The target was a YchJ family protein from an uncultured Ilyobacter species, and the binder was a nanobody (VHH) of 125 residues.

Target sequence: MTVCPCKSGKKYEECCKKYIKGTLLPPTAELLMRSRYTAYTIGDIDYILETHDPETVSDISRDTVLAWSESSKWQGLEIVNIKSGKVRDKKGIVEFKVYYTVEEKNQVHHERSQFIKTKGRWYYHGWAK

Starting nanobody: QVQLVETGGGLVQTGGSLRLSCKASGRTDGIFLMGWFRQAPGKERDFVAKITALEGETTYADSVKGRFTISRDNASNMVYLLMNNLKPEDTAVYYCAAYSPDPELRGFPPAKEYWGQGTQVTVSS

The predicted pose of the binder on its target:
Amino acid sequence: MTVCPCKSGKKYEECCKKYIKGTLLPPTAELLMRSRYTAYTIGDIDYILETHDPETVSDISRDTVLAWSESSKWQGLEIVNIKSGKVRDKKGIVEFKVYYTVEEKNQVHHERSQFIKTKGRWYYHGWAK
Amino acid sequence: QVQLVETGGGLVQTGGSLRLSCKASGRTDGIFLMGWFRQAPGKERDFVAKITALEGETTYADSVKGRFTISRDNASNMVYLLMNNLKPEDTAVYYCAAYSPDPELRGFPPAKEYWGQGTQVTVSS
Repeated sequence: MTVCPCKSGKKYEECCKKYIKGTLLPPTAELLMRSRYTAYTIGDIDYILETHDPETVSDISRDTVLAWSESSKWQGLEIVNIKSGKVRDKKGIVEFKVYYTVEEKNQVHHERSQFIKTKGRWYYHGWAK
Repeated sequence: QVQLVETGGGLVQTGGSLRLSCKASGRTDGIFLMGWFRQAPGKERDFVAKITALEGETTYADSVKGRFTISRDNASNMVYLLMNNLKPEDTAVYYCAAYSPDPELRGFPPAKEYWGQGTQVTVSS
């Protein structure tokens, strides 16, 4: 029995798996963020690229994403704040902290990120100001 | 600020061997992964091999498994690619890459990739 890495308190099979496998779309920016974090922890780089806003996806390197995903020991996700990004919204901001270890050094990635909904589907756009 | 310099390229006959070297300098203490990529004329850059900094775990592209060996010398900050049984299809510019966390980088993932200038490997028939 495997608890979902995203820290929702649900089992993976009942939480992020449905979004990562594509049986359902994440209905909110927060759920997209949780599923993207989980995808990093299991190394599903295709999901990361597919859920990245097409307007900004050329700014990332598949190889860098893979290197970071595989080299990190993932410790958790904390959702710090959410502004909009609900089922009926077109934009949202999710502020989060990702805790991980690389080469035995603890790291915290703190980001405030813009999410956008295009044709019914949420995407990670990039860093919000 | 990581600088990578490749050496060891050249012309070699089919079936021959070459050893490529990559020297890392600058802020190397954060590097968690180094590797080799190659780019043939008119093609995209392809993964060749990578090695982790701490435990030395290696990964190879299928096309080079059993022929190429990546290794690391921690004392000299060197990464090597020993290429055996070379084939004409191995002809390419070979690039060294290094990956390091950068907590000042605005973006996700918070890691930066560094590239060398490349060294030409030509395998003649």

The site centred on a target helix carrying T64, A67 and W68, with the acidic D63 and E70 alongside. Nearby lay the target's Y40, H109 and W127, and an acidic loop at E103 and E104. The nanobody reached this surface with all three binding loops, CDR1, CDR2 and CDR3. Residues are numbered sequentially along each chain, without an antibody numbering scheme.

Every structure was computed, and effects on binding were estimated from those models rather than measured. The starting design served as the current lead until a variant surpassed it.

In trial 1, predicted binding after Y99E+L105R was worse than that of the current lead. In CDR3, Y99 had rested against the target's T64 and A67, while L105 only grazed target W127. The variant could not be placed reliably on the target. Putting a carboxylate against small, uncharged side chains was plausibly costly, although the effects of the two substitutions were not separated.

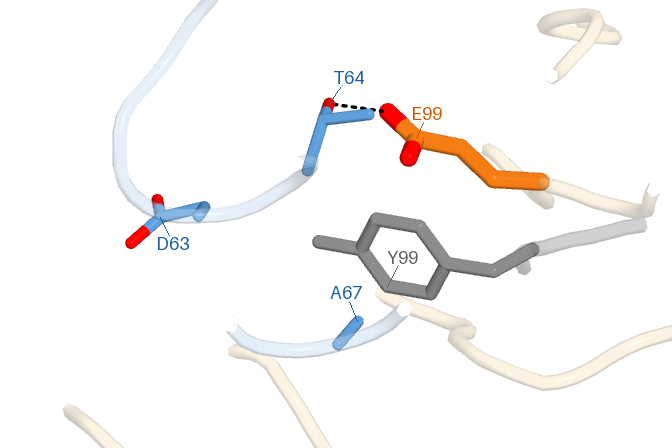
Y99E beside target D63, T64 and A67, with the old side chain gray, the new one orange and target residues blue, as in all close-ups. These views use one predicted model apiece and draw its polar contacts as dashes; the text counts only contacts that most of the models share.

The E55S variant of trial 2 was predicted to bind about as tightly as the current lead. E55, in CDR2, had no consistent partner, whereas serine made a backbone hydrogen bond with target E103. Meanwhile binder F32 lost its contact with target E103, and binder L54 its contact with target E104. Gain and losses may have cancelled, and the substitution was not kept.

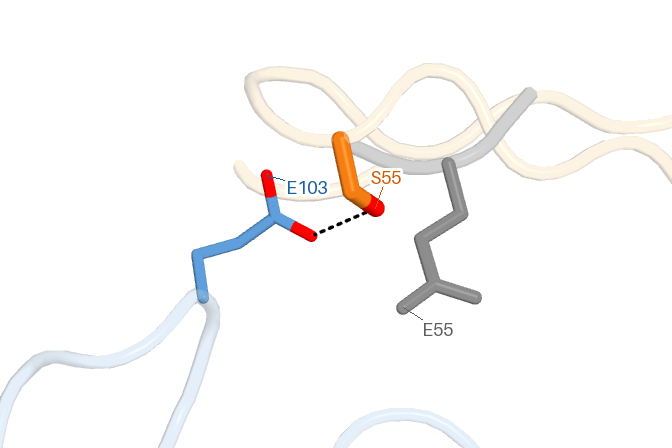
E55S shown with target E103.

In trial 3, L54K was expected to leave the nanobody less able to bind. L54, in CDR2, had lain against the target's E103 and E104 and shared a backbone hydrogen bond with the former. Lysine might seem a natural partner for two glutamates, yet no dependable complex emerged. Exposed charge pairs often gain little over their interactions with water, and leucine's fit may have been worth more.

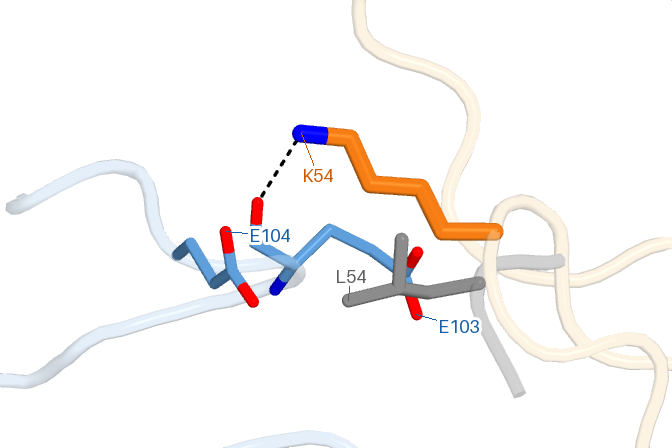
L54K shown with target E103 and E104.

Computed binding after L54I+E113D, in trial 4, fell below that of the current lead. Binder L54 had met the acidic loop, and E113 in CDR3 had hydrogen-bonded to the target's S61 and T64; the new contacts were uncertain. Both substitutions preserved chemical class but altered geometry, since isoleucine branches nearer the backbone and aspartate has a shorter reach. Either could have spoiled the fit.

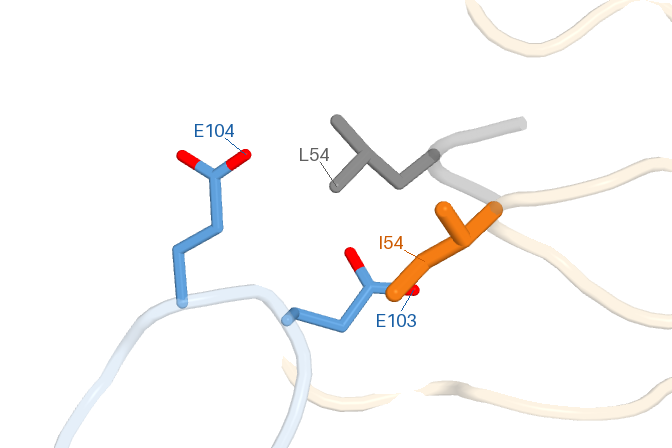
L54I shown with target E103 and E104.

In trial 5, the F32L+R106G variant was modelled as binding less tightly than the current lead. F32, in CDR1, had spanned the target's A67, W68, S71, V102 and E103, and R106, in CDR3, had leaned on target W127. No convincing arrangement was found for the variant. The loss of the broad aromatic face, the loss of the arginine side chain or the flexibility of glycine might each have contributed.

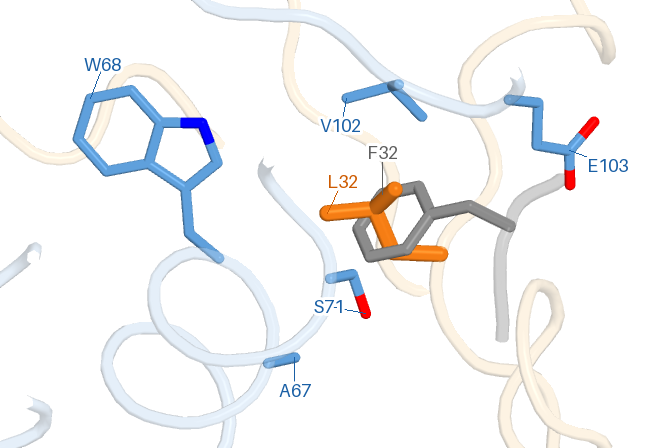
F32L shown with target A67, W68, S71, V102 and E103.

L33I+P109S, in trial 6, was predicted to make the nanobody a weaker binder. L33, in CDR1, had touched target A67, while P109, in CDR3, had nestled against the target's T64, V65 and W68. The variant's position on the target was unresolved. Serine lacks both the nonpolar ring and the backbone restraint of proline, a plausible liability, but the isoleucine may also have mattered.

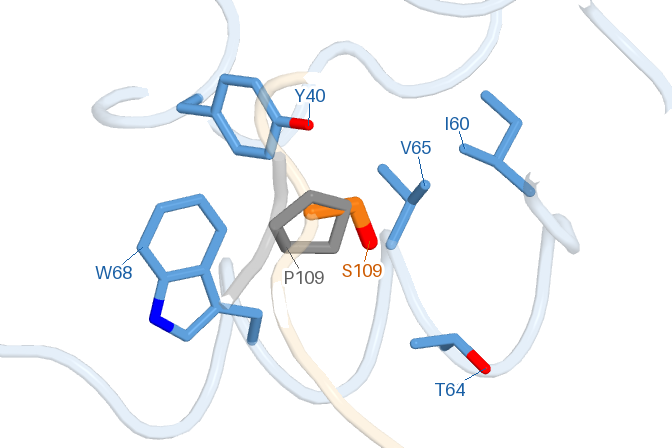
P109S shown with target Y40, I60, T64, V65 and W68.

In trial 7, predicted binding after L54A+P109L was poorer than that of the current lead. The model gave no trustworthy contacts to compare with the old ones. Alanine offered less surface to the target's acidic loop, and leucine may have been too bulky where proline had met the helix. All three variants that replaced binder L54 had fared worse, though only L54K tested that position alone.

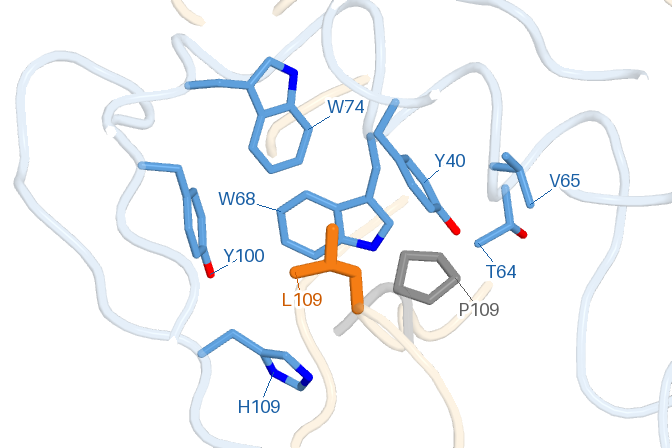
P109L shown with target Y40, T64, V65, W68, W74, Y100 and H109.

The F108I variant of trial 8 was expected to hold the target less tightly than the current lead. F108, in CDR3, had sat among the target's Y40, W68, V98 and H109, and with isoleucine no well-defined complex was obtained. This single substitution suggested that hydrophobicity alone was insufficient: a pocket lined with rings probably suited the size and flatness of phenylalanine.

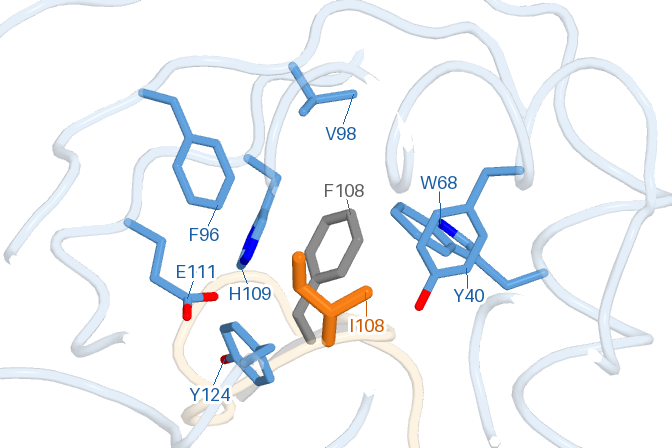
F108I shown with target Y40, W68, F96, V98, H109, E111 and Y124.

In trial 9, L33P left the nanobody less able to bind, according to the prediction. The leucine had contacted target A67, and the proline variant could not be positioned with confidence. Proline removes a backbone hydrogen-bond donor and restricts the chain, so it may have distorted CDR1, including the neighbouring F32. The starting design remained the current lead.

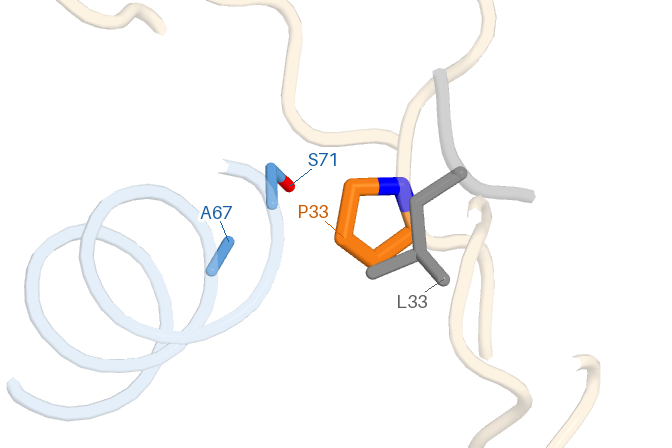
L33P shown with target A67 and S71.

Predicted binding after T52S+A111V, in trial 10, was far better than that of the current lead. Position 52, in CDR2, made no lasting target contact with either side chain. In CDR3, A111 had touched only target W68, whereas valine reached target T64 as well. Binder F108 also exchanged its contact with target V98 for contacts with target M33 and Y124. Fuller packing by valine was the more evident explanation, but the trial did not isolate it. Both substitutions were carried forward.

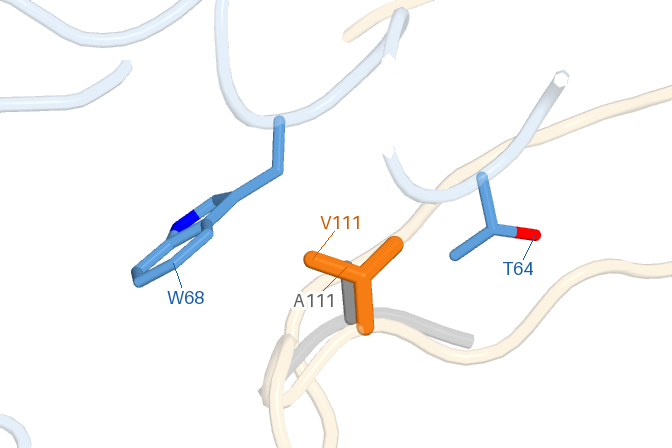
A111V shown with target T64 and W68.

In trial 11, the I31D variant was computed to bind far less tightly than the current lead. I31, in CDR1, had merely brushed target E103. Aspartate gained a backbone hydrogen bond with that residue but brought two negative charges together. Binder F32 lost its hold on the target's A67, S71 and V102, while binder L33 met target L66, binder P101 met target W68, and binder K50 formed a salt bridge with target D63. Repulsion probably shifted the nanobody, and the new contacts did not compensate.

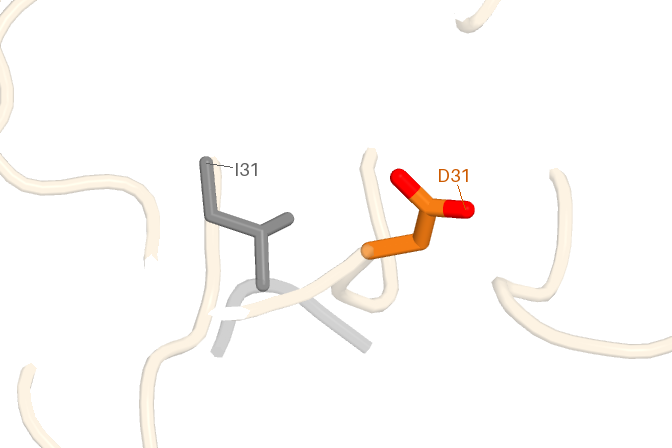
I31D, with the old binder laid onto the new pose and no target residue near enough to be drawn.

G107Q, in trial 12, was expected to leave the nanobody better able to bind. The CDR3 glycine had made only glancing contact with the target's H109, E111 and W127. Glutamine settled against target I60, in the loop just before the helix. Its methylene groups could plausibly cover this nonpolar side chain while its amide stayed hydrated. The substitution joined T52S and A111V in the current lead.

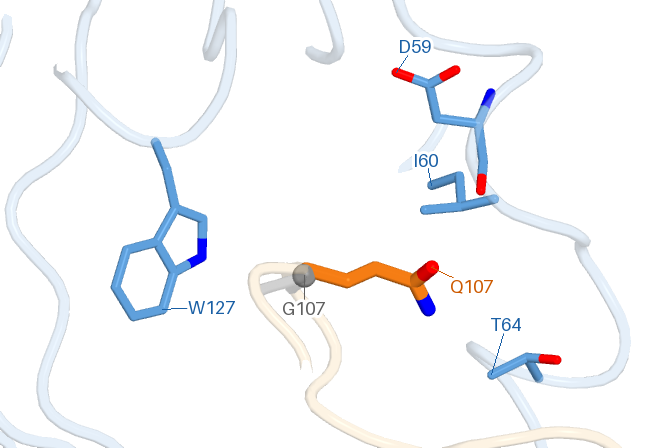
G107Q shown with target D59, I60, T64 and W127.

In trial 13, modelled binding after R106Y+P109S was far worse than that of the current lead. Binder R106 had lain on target W127 and hydrogen-bonded to the backbone of target A128, and binder P109 had fitted against the target's T64, V65 and W68. No credible placement was found for the variant. Both variants containing P109S had now lost ground, which cast suspicion on serine, but tyrosine may equally have failed to replace the arginine's interactions.

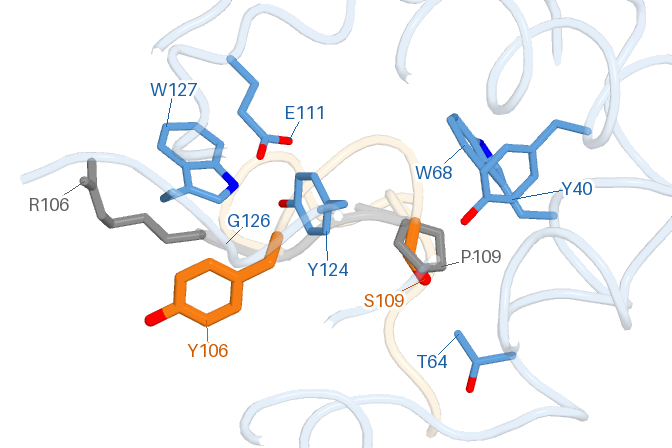
R106Y+P109S laid onto the earlier design's pose, with target Y40, T64, W68, E111, Y124, G126 and W127.

The V111A+E113K variant of trial 14 was predicted to bind much less tightly than the current lead. Alanine kept contact with target W68 but lost target T64. Lysine traded the glutamate's hydrogen bonds to the target's S61 and T64 for a salt bridge with target D63, removing a like-charge encounter there. Binder F32 gained contact with target W68, and binder Y99 a hydrogen bond to target D63. However, binder R106, Q107 and F108 parted from target A128, I60 and E111, respectively. Better charge pairing apparently could not repay a loosened CDR3, whichever substitution caused it.

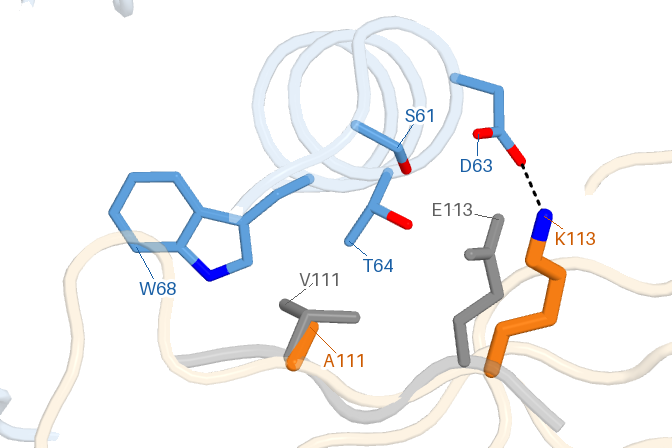
V111A+E113K shown with target S61, D63, T64 and W68.

In trial 15, P101L improved the nanobody's predicted ability to bind. The CDR3 proline had no regular contact with the target, whereas leucine reached the target's Y100, V102 and Q107, all in strands. Binder F32 lost contact with target E103, and binder E113 no longer sat close to the like charge of target D63. Covering a largely nonpolar patch was the likeliest source of the gain, and the substitution was kept.

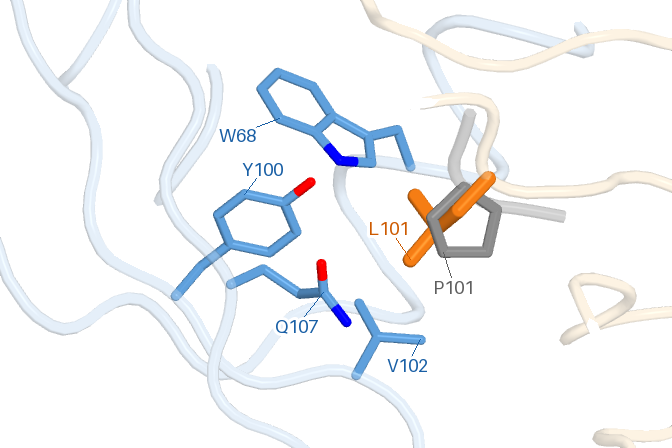
P101L shown with target W68, Y100, V102 and Q107.

Computed binding after L101I, in trial 16, was on par with that of the current lead. Isoleucine retained contact with target Y100 but not with the target's V102 and Q107. Contact with the tyrosine may therefore have supplied most of the benefit at this position. Leucine stayed in the design.

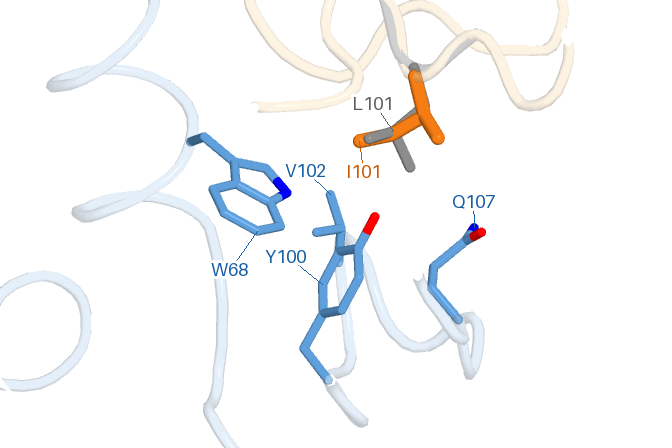
L101I shown with target W68, Y100, V102 and Q107.

In trial 17, the F32R+E113Y variant was expected to bind far less tightly than the current lead. Binder F32 had covered the target's A67, S71 and V102, and binder E113 had hydrogen-bonded to the target's S61 and T64. The variant's binding geometry was too uncertain to interpret. A charge on a mostly nonpolar patch, or a bulky ring in place of a carboxylate, could each have been responsible.

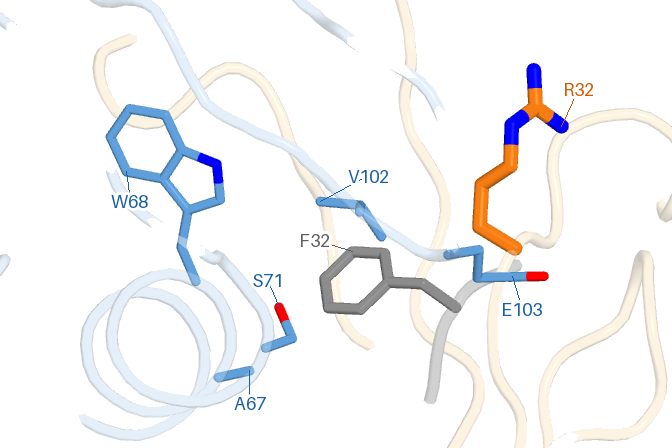
F32R shown with target A67, W68, S71, V102 and E103.

The best design overall came from trial 15 and carried T52S+P101L+G107Q+A111V. It was predicted to bind far better than the starting nanobody, and its interface was modelled with confidence.

Final nanobody: QVQLVETGGGLVQTGGSLRLSCKASGRTDGIFLMGWFRQAPGKERDFVAKISALEGETTYADSVKGRFTISRDNASNMVYLLMNNLKPEDTAVYYCAAYSLDPELRQFPPVKEYWGQGTQVTVSS

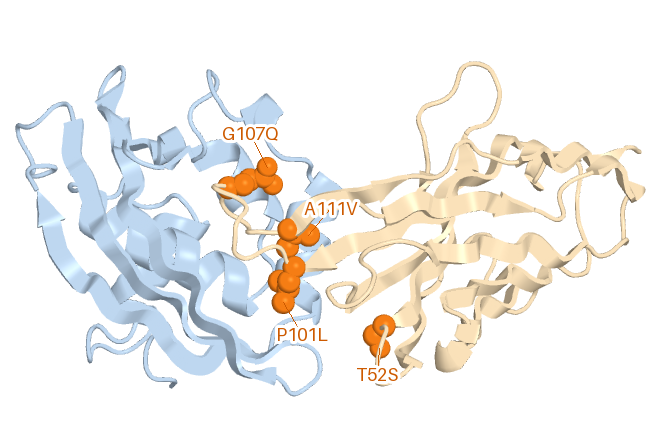
The whole final complex, with the target pale blue, the binder pale orange and side chains that differ from the start as orange spheres.

The predictions favored a binder whose CDR3 closely covered the target's T64, W68 and their surroundings. In the binder, this meant an aromatic ring at 108 for the pocket beside target Y40 and H109, prolines at 109 and 110, and probably valine at 111. Leucine or isoleucine at 101 extended the interface to target Y100, and glutamine at 107 extended it to target I60. Around this core, the best design retained F32, L33 and Y99 against the helix, L54 against the acidic loop, R106 on target W127, E113 bonded to target S61 and T64, and K50 paired with target E70. Several of these positions were altered only in pairs, and binder K50 and P110 never, so their individual requirements remained uncertain.

The predictions disfavored an acid at binder position 31, proline at 33, lysine at 54 and isoleucine at 108. More broadly, they rewarded added packing from small or little-used CDR3 positions, and gave no support to trading an established contact for a complementary charge.